The target is a RusA-family endodeoxyribonuclease from Campylobacter.

Target sequence: MKLVYVLRLENLTYNPVPYKRTTQRQKWVDKGYKKYLAFKELLRWQFKAQNKAEPRLSGRYHVSIVATYKDKTHGDTDNIAKGVNDALFSDDKLVSGDYDFRYGKFGGLEVKIYKVE

Starting nanobody, numbered sequentially along the chain: QVQLQESGGGSVQAGGSLKLSCAASGRSLSRLIMGWFRQAPGQDREFVATIFETGGTNYADSVKGRFTISRDNAKNTGYLQMNSLKPEDTAVYYCAALYLSDDDDEVDEYYWGQGTQVTVSS

In silico complex, binder last:
Amino acid sequence: MKLVYVLRLENLTYNPVPYKRTTQRQKWVDKGYKKYLAFKELLRWQFKAQNKAEPRLSGRYHVSIVATYKDKTHGDTDNIAKGVNDALFSDDKLVSGDYDFRYGKFGGLEVKIYKVE
Amino acid sequence: QVQLQESGGGSVQAGGSLKLSCAASGRSLSRLIMGWFRQAPGQDREFVATIFETGGTNYADSVKGRFTISRDNAKNTGYLQMNSLKPEDTAVYYCAALYLSDDDDEVDEYYWGQGTQVTVSS
């Protein structure tokens, strides 16, 4: 595997936001879904900024993720990896990964993307 | 709800400078992540710069050293100072904002401005 992209978010005043599902009827009123969509946009903005590439990756990748939480208010349904894959990949069927987390003074996220093959 | 209004676009010769403004209403700019994007005819909208609510900044490689994103919280206005302009900088420039908070009583959202034209002639 070869490291091809790195996305780093540092010094966030909020925790990383996990993937959230919603139904079509709930999309406009579901605060959790709106929160996920806003965080997804931040990931896509910063991926473009840091990698000079479109966040529509396709092919076989491995994704290593370290989330930093500023406090323990994050939920117990953290699906950070799914949210990152949804934000950056056009199809995540060929994407493997690992996920870890830690606590720090600020929220953060480090995403390392390795091309497989 | 946040509304964004861009201004400061126009025509300039290569090597010149322009300063774009993005006036925000509805929320204090100090609580927003602001970004600038641009779109040339026939191309996708391209990232230019971000300023976080904490003051941290990121830039596209194509503009590093030439463009500076900033904000004035007292005027609730973000800025993009564009120096050493090149014909390839010609585009419609869009201001964008993100609001993210751990407060579950807040609604996290994102917003786009209407765009302002920048034209750089050789």

All structures and outcomes described here are computed predictions, and none has been confirmed by experiment.

By the model's reckoning, the T54G variant is a weaker binder than the starting design, which remains the reference. T54, in CDR2, only grazes the target's N11 and T13, and glycine keeps no steady contact. A salt bridge between binder D108 and target K35 also disappears. The local contacts explain little, although glycine may make the loop too flexible.

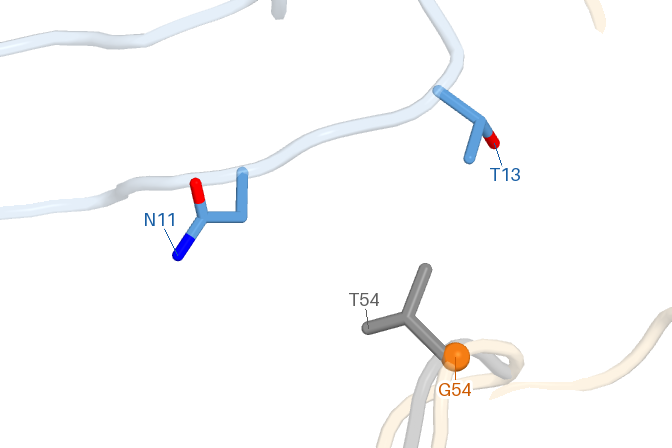
T54G beside target N11 and T13, with the old side chain in gray, the new in orange and target residues in blue. In every panel, a dashed line is a polar contact in that particular model; some don't hold up in repeat predictions, and the text doesn't count them.

With D108S in place, predicted binding rises, and this variant becomes the reference. The CDR3 serine gives up the aspartate's salt bridge to target K35 but still rests against that lysine. Binder D102 now pairs with K35, and binder L98 gains contact with target A38, so the small neutral residue may let the loop settle more favorably.

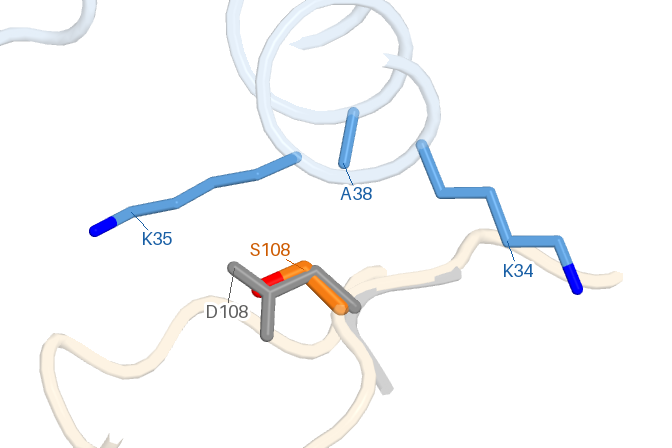
D108S with target K34, K35 and A38.

After E53S + L100V, the nanobody is expected to bind far more loosely than the reference. In CDR2, serine loses the hydrogen bond from E53 to target T13. In CDR3, L100 lies against target Y14, A38, F39 and L42, whereas the shorter valine meets K35 and no longer reaches F39 or L42. Binder D102 also loses its hydrogen bond to the backbone of target N15. Either replacement could account for the decline.

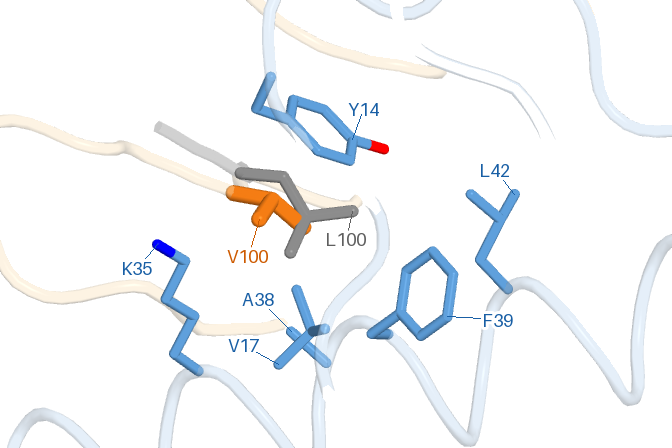
L100V among target Y14, K35, A38, F39 and L42.

The G35N + Y110F variant is modelled as a weaker binder than the reference. Asparagine in CDR1 packs against target W45, which glycine hardly reaches. In CDR3, however, Y110 leans on target L37 and E41, and phenylalanine holds no steady contact. The tyrosine hydroxyl may help position the ring on this partly polar surface, though the pair does not isolate that effect.

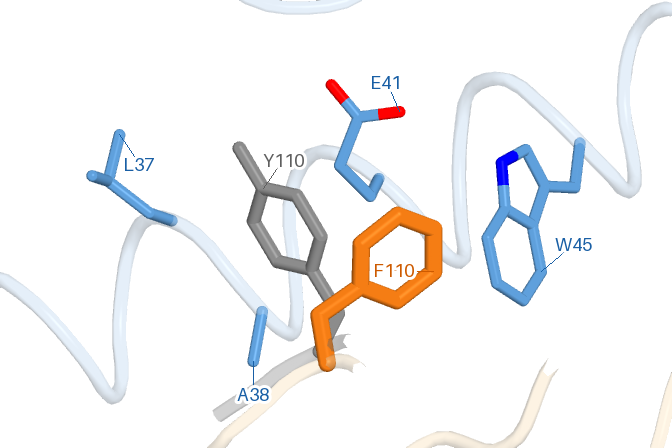
Y110F with target L37, A38, E41 and W45.

With Y59F + Y110D in place, computed binding falls. Position 59 in CDR2 only brushes target A49 with either ring. The larger change is at binder position 110, where aspartate abandons the packing against target L37 and E41 and puts a negative charge near that glutamate. Lost packing and repulsion are plausible causes.

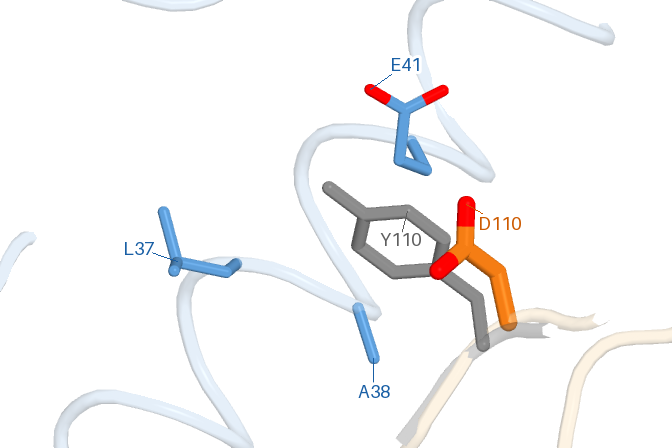
Y110D with target L37, A38 and E41.

After L100V alone, the nanobody is predicted to bind more loosely. Valine retains target Y14 and A38 but loses F39 and L42, suggesting that this hydrophobic patch needs the reach of leucine. The decline is smaller than for E53S + L100V against the same reference, which implies that E53S adds a cost in that pair.

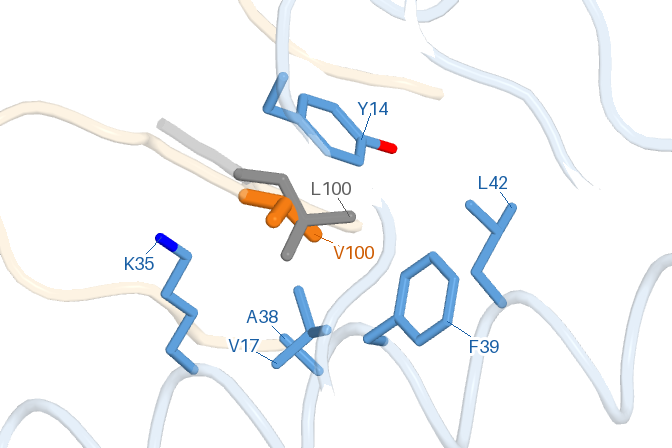
L100V with target Y14, V17, A38, F39 and L42.

The model makes L32F + E109D a stronger binder, and both replacements pass into the reference. E109 in CDR3 only skims target K34 and A38, while the shorter aspartate forms a salt bridge with K34. Position 32 in CDR1 has no steady target contact before or after, but its neighbor I33 gains packing against target W45. The new bridge is an attractive explanation, although an indirect contribution from F32 remains possible.

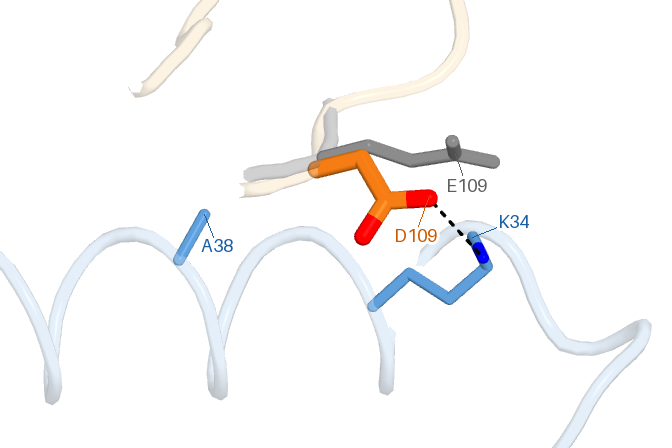
E109D beside target K34 and A38.

With G35N + A96M in place, predicted binding drops. A96, at the base of CDR3, sits against target W45. Methionine scarcely touches that ring, and the CDR1 asparagine this time finds no steady contact. Binder I33 also loses W45, and binder D44 loses its salt bridge to target R56. New CDR2 contacts with target N11, L12 and T13 suggest that the added bulk shifts the nanobody.

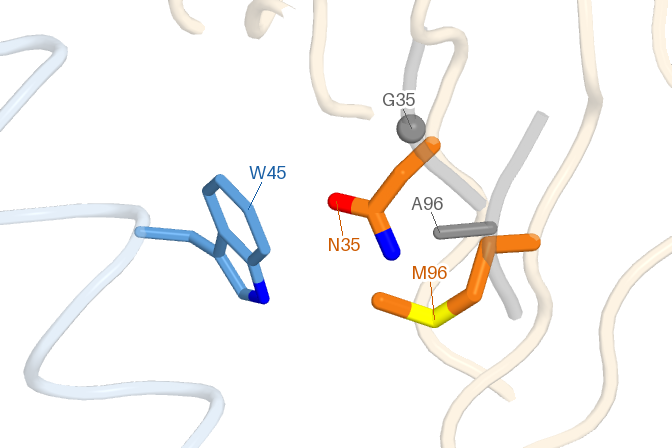
A96M and G35N around target W45.

After S108D + D109K, binding is expected to be looser than in the reference. Lysine at binder position 109 still touches target K34 but cannot form a salt bridge with it, a role that passes to binder D108. Framework D44 and R45 lose their links to target R56 and K48, respectively. A positive charge may suit this lysine-rich helix poorly, but the variant also undoes the favorable D108S.

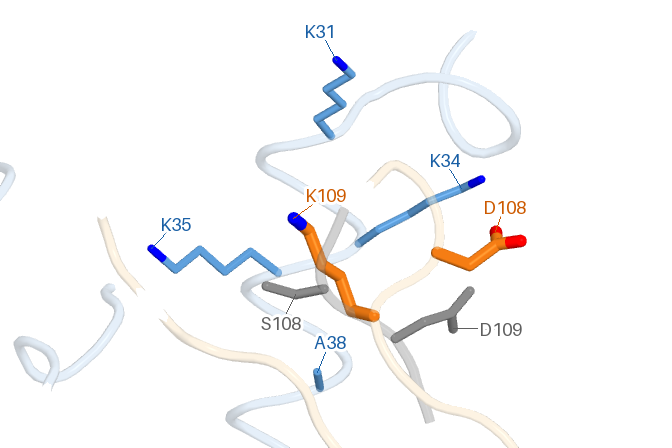
D109K and S108D with target K31, K34, K35 and A38.

By the model's estimate, L100P + D104Q is a much weaker binder than the reference. Proline keeps target Y14, A38 and F39 but loses L42, while binder position 104 merely trades a glancing contact with target K31 for one with K35. Framework contacts with target K48 and R56 also disappear. Proline's constrained backbone may reshape CDR3 and disturb the wider fit.

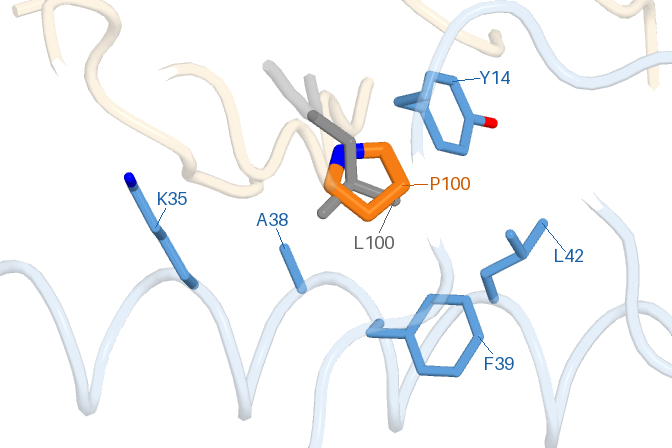
L100P among target Y14, K35, A38, F39 and L42.

With Y110M in place, modelled binding falls. Methionine maintains contact with target E41 but not L37, and binder R45 loses its backbone hydrogen bond with target K48. Extra packing by binder F52 and L98 does not compensate. This single replacement suggests that a flexible hydrophobic chain cannot stand in for tyrosine's broad, polar-tipped ring.

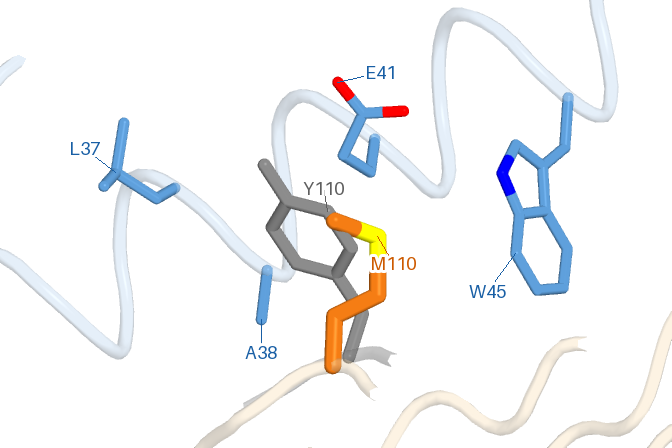
Y110M with target L37, A38, E41 and W45.

After S101L + Y110N, the nanobody is predicted to hold the target more loosely. S101 in CDR3 lightly touches target K35, whereas leucine finds no steady partner. Asparagine loses the tyrosine's contacts with target L37 and E41, and binder D102 loses its hydrogen bond to target N15. The result is consistent with a need for Y110, though S101L may share the cost.

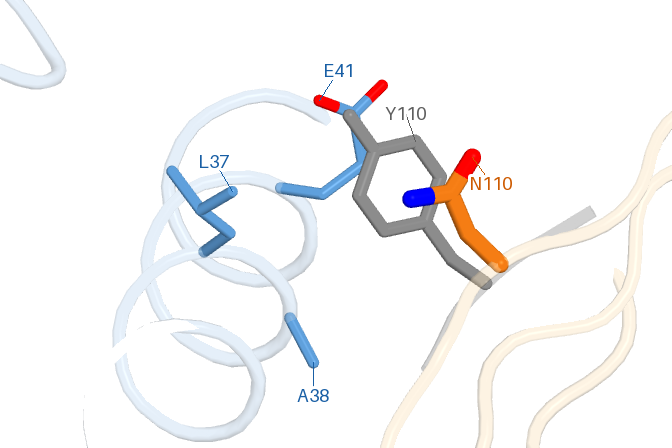
Y110N with target L37, A38 and E41.

The L100K + Y110S variant is computed to be a far weaker binder than the reference. The model cannot place it reliably on the target, so its new contacts are unknown. On chemical grounds, lysine would bring a charge to the hydrophobic patch of target Y14, A38, F39 and L42, and serine would be too small to cover L37 and E41 as tyrosine does.

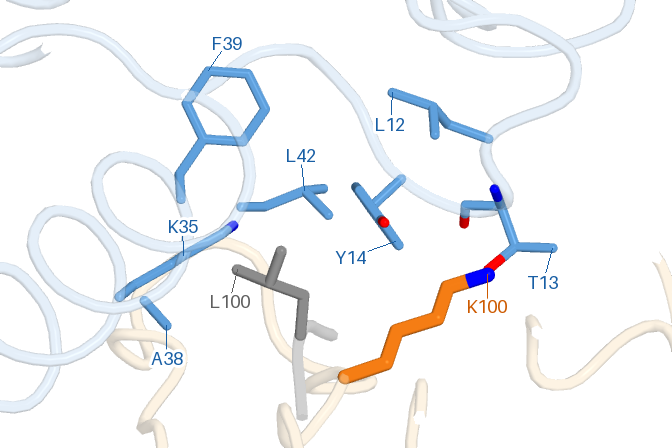
L100K, with the variant laid onto the earlier design's pose, near target Y14, A38, F39 and L42.

With S108D + Y110M in place, predicted binding falls sharply. Aspartate rests against target K35 as serine does, without forming a salt bridge, and methionine contacts target E41 and W45 but not L37. Binder I33 loses target W45, and the bridge from binder D44 to target R56 breaks. Since Y110M alone costs less, aspartate again appears less suitable than serine at position 108.

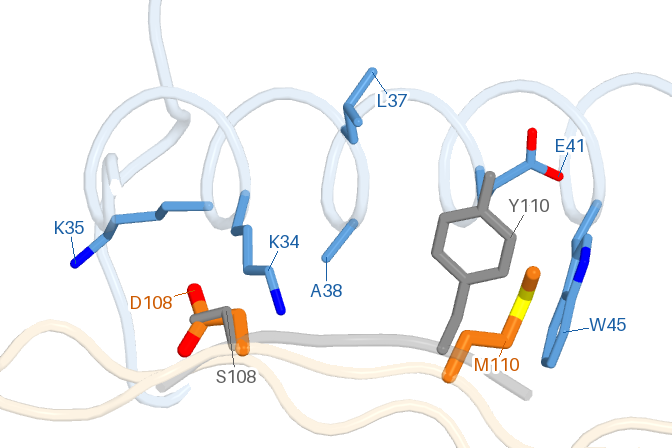
Y110M and S108D with target K35, L37, E41 and W45.

After S101Q + S108T, much looser binding is expected. Glutamine exchanges a faint contact with target K35 for a hydrogen bond to T13, and threonine preserves the packing against K35. Elsewhere, binder D102, I33 and D44 lose their interactions with target Y14, W45 and R56, respectively. The larger side chains may displace CDR3, but their separate effects are unresolved.

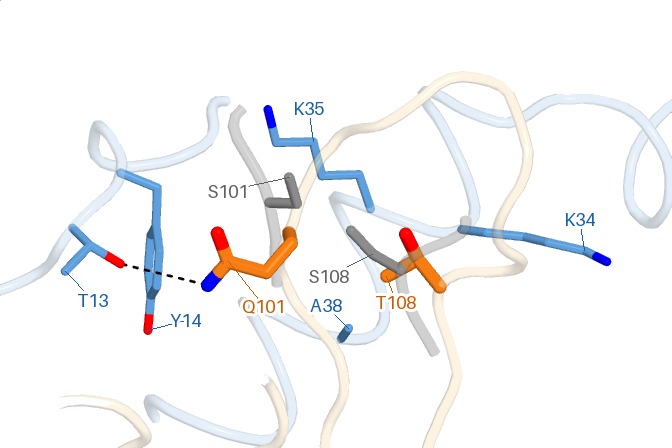
S108T and S101Q with target T13, Y14, K34 and K35.

By the model's reckoning, T50L + D104M is a stronger binder, and it becomes the reference. In CDR2, threonine's hydrogen bond to target Q46 gives way to leucine packing against target W45. Framework W112 also meets that tryptophan, while binder I33 leaves it and binder N58 loses its hydrogen bond to Q46. Position 104 in CDR3 stays at the fringe of target K31. Better hydrophobic cover of W45 plausibly outweighs the lost hydrogen bonds, although removing the charge at 104 may also help.

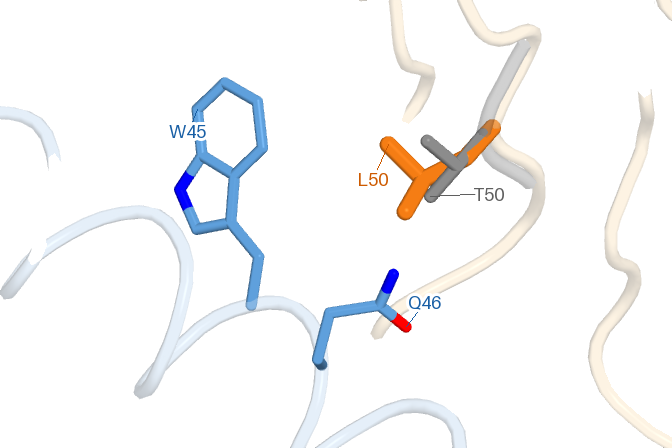
T50L beside target W45 and Q46.

With L98F + S101G in place, computed binding drops steeply. L98 in CDR3 nestles among target E41, L42 and W45, whereas phenylalanine only grazes L42. Glycine, like the serine it replaces, makes only marginal contact. Binder I33 loses target L42, and binder D44 loses target E54 and R56. The rigid ring probably fits poorly in leucine's place, and glycine may further loosen the loop.

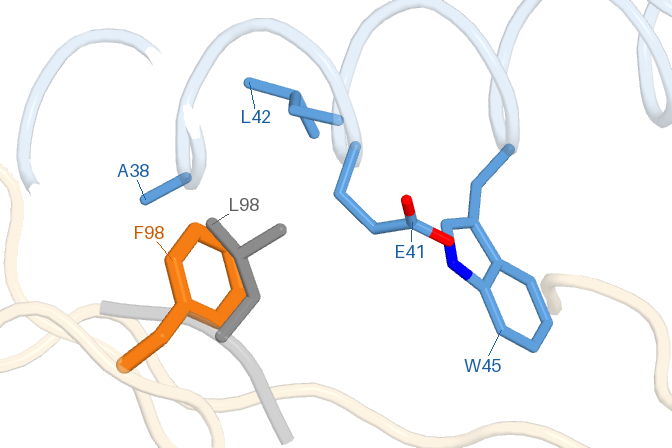
L98F with target A38, E41, L42 and W45.

After A96W + L100Y, the nanobody is predicted to bind far more loosely. Tryptophan contacts target E41 where alanine contacts W45. Tyrosine keeps target Y14 but meets V17 and K35 in place of A38, F39 and L42. CDR2 gains contacts while framework D44 and F47 lose some, suggesting that the aromatic pair is too bulky for the reference's arrangement.

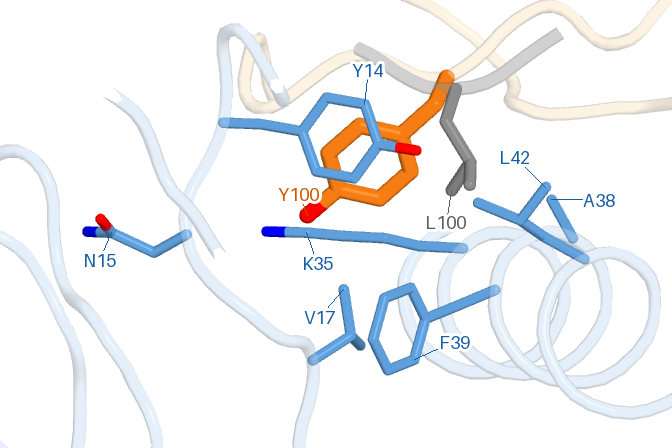
L100Y among target Y14, V17, K35, A38, F39 and L42.

The best design overall carries L32F + T50L + D104M + D108S + E109D. It is predicted to bind far better than the starting nanobody, and its interface is modelled with confidence.

Final sequence: QVQLQESGGGSVQAGGSLKLSCAASGRSLSRFIMGWFRQAPGQDREFVALIFETGGTNYADSVKGRFTISRDNAKNTGYLQMNSLKPEDTAVYYCAALYLSDDMDEVSDYYWGQGTQVTVSS

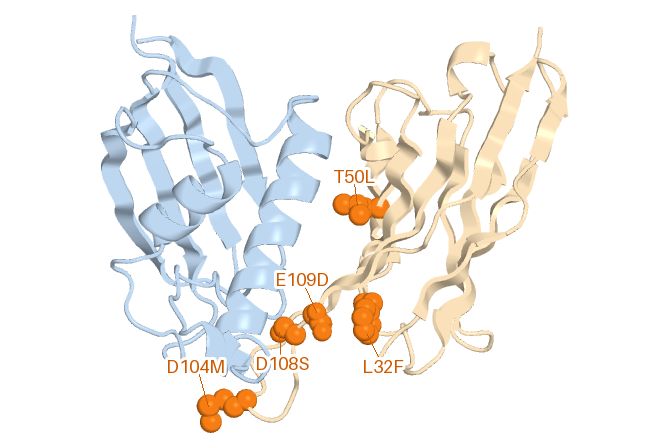
The whole final complex, with the target in pale blue, the binder in pale orange and side chains that differ from the start as orange spheres.

The predictions favor a closely fitted hydrophobic core against the target's helical surface around A38, F39, L42 and W45, together with its loop residue Y14. Leucine is preferred at binder positions 98 and 100: valine at 100 appears too short, and variants with proline, lysine or tyrosine there, or phenylalanine at 98, fare much worse, though each carries a second replacement. In the best design, target W45 is surrounded by binder F37, L50, L98, W112 and the small A96, with glycine retained at 35. Tyrosine at binder position 110, against target E41, is favored over every alternative tried.

Around this core, the predictions favor well-placed acidic side chains on the binder. D102 pairs with target K35 and K70, D109 with target K34, D44 with target R56 and D61 with target K52, while E53 forms a hydrogen bond with target T13. Negative charge does not help everywhere, since position 108 does better with serine than aspartate, and the best design also keeps serine at 101. The changes to avoid are added bulk at binder positions 96, 98 and 100, glycine at 54, and probably like charges facing target E41 or K34. New contacts alone are a poor guide, because many variants predicted to bind more weakly gain some in CDR2 while losing the framework's hold on target K48 or R56.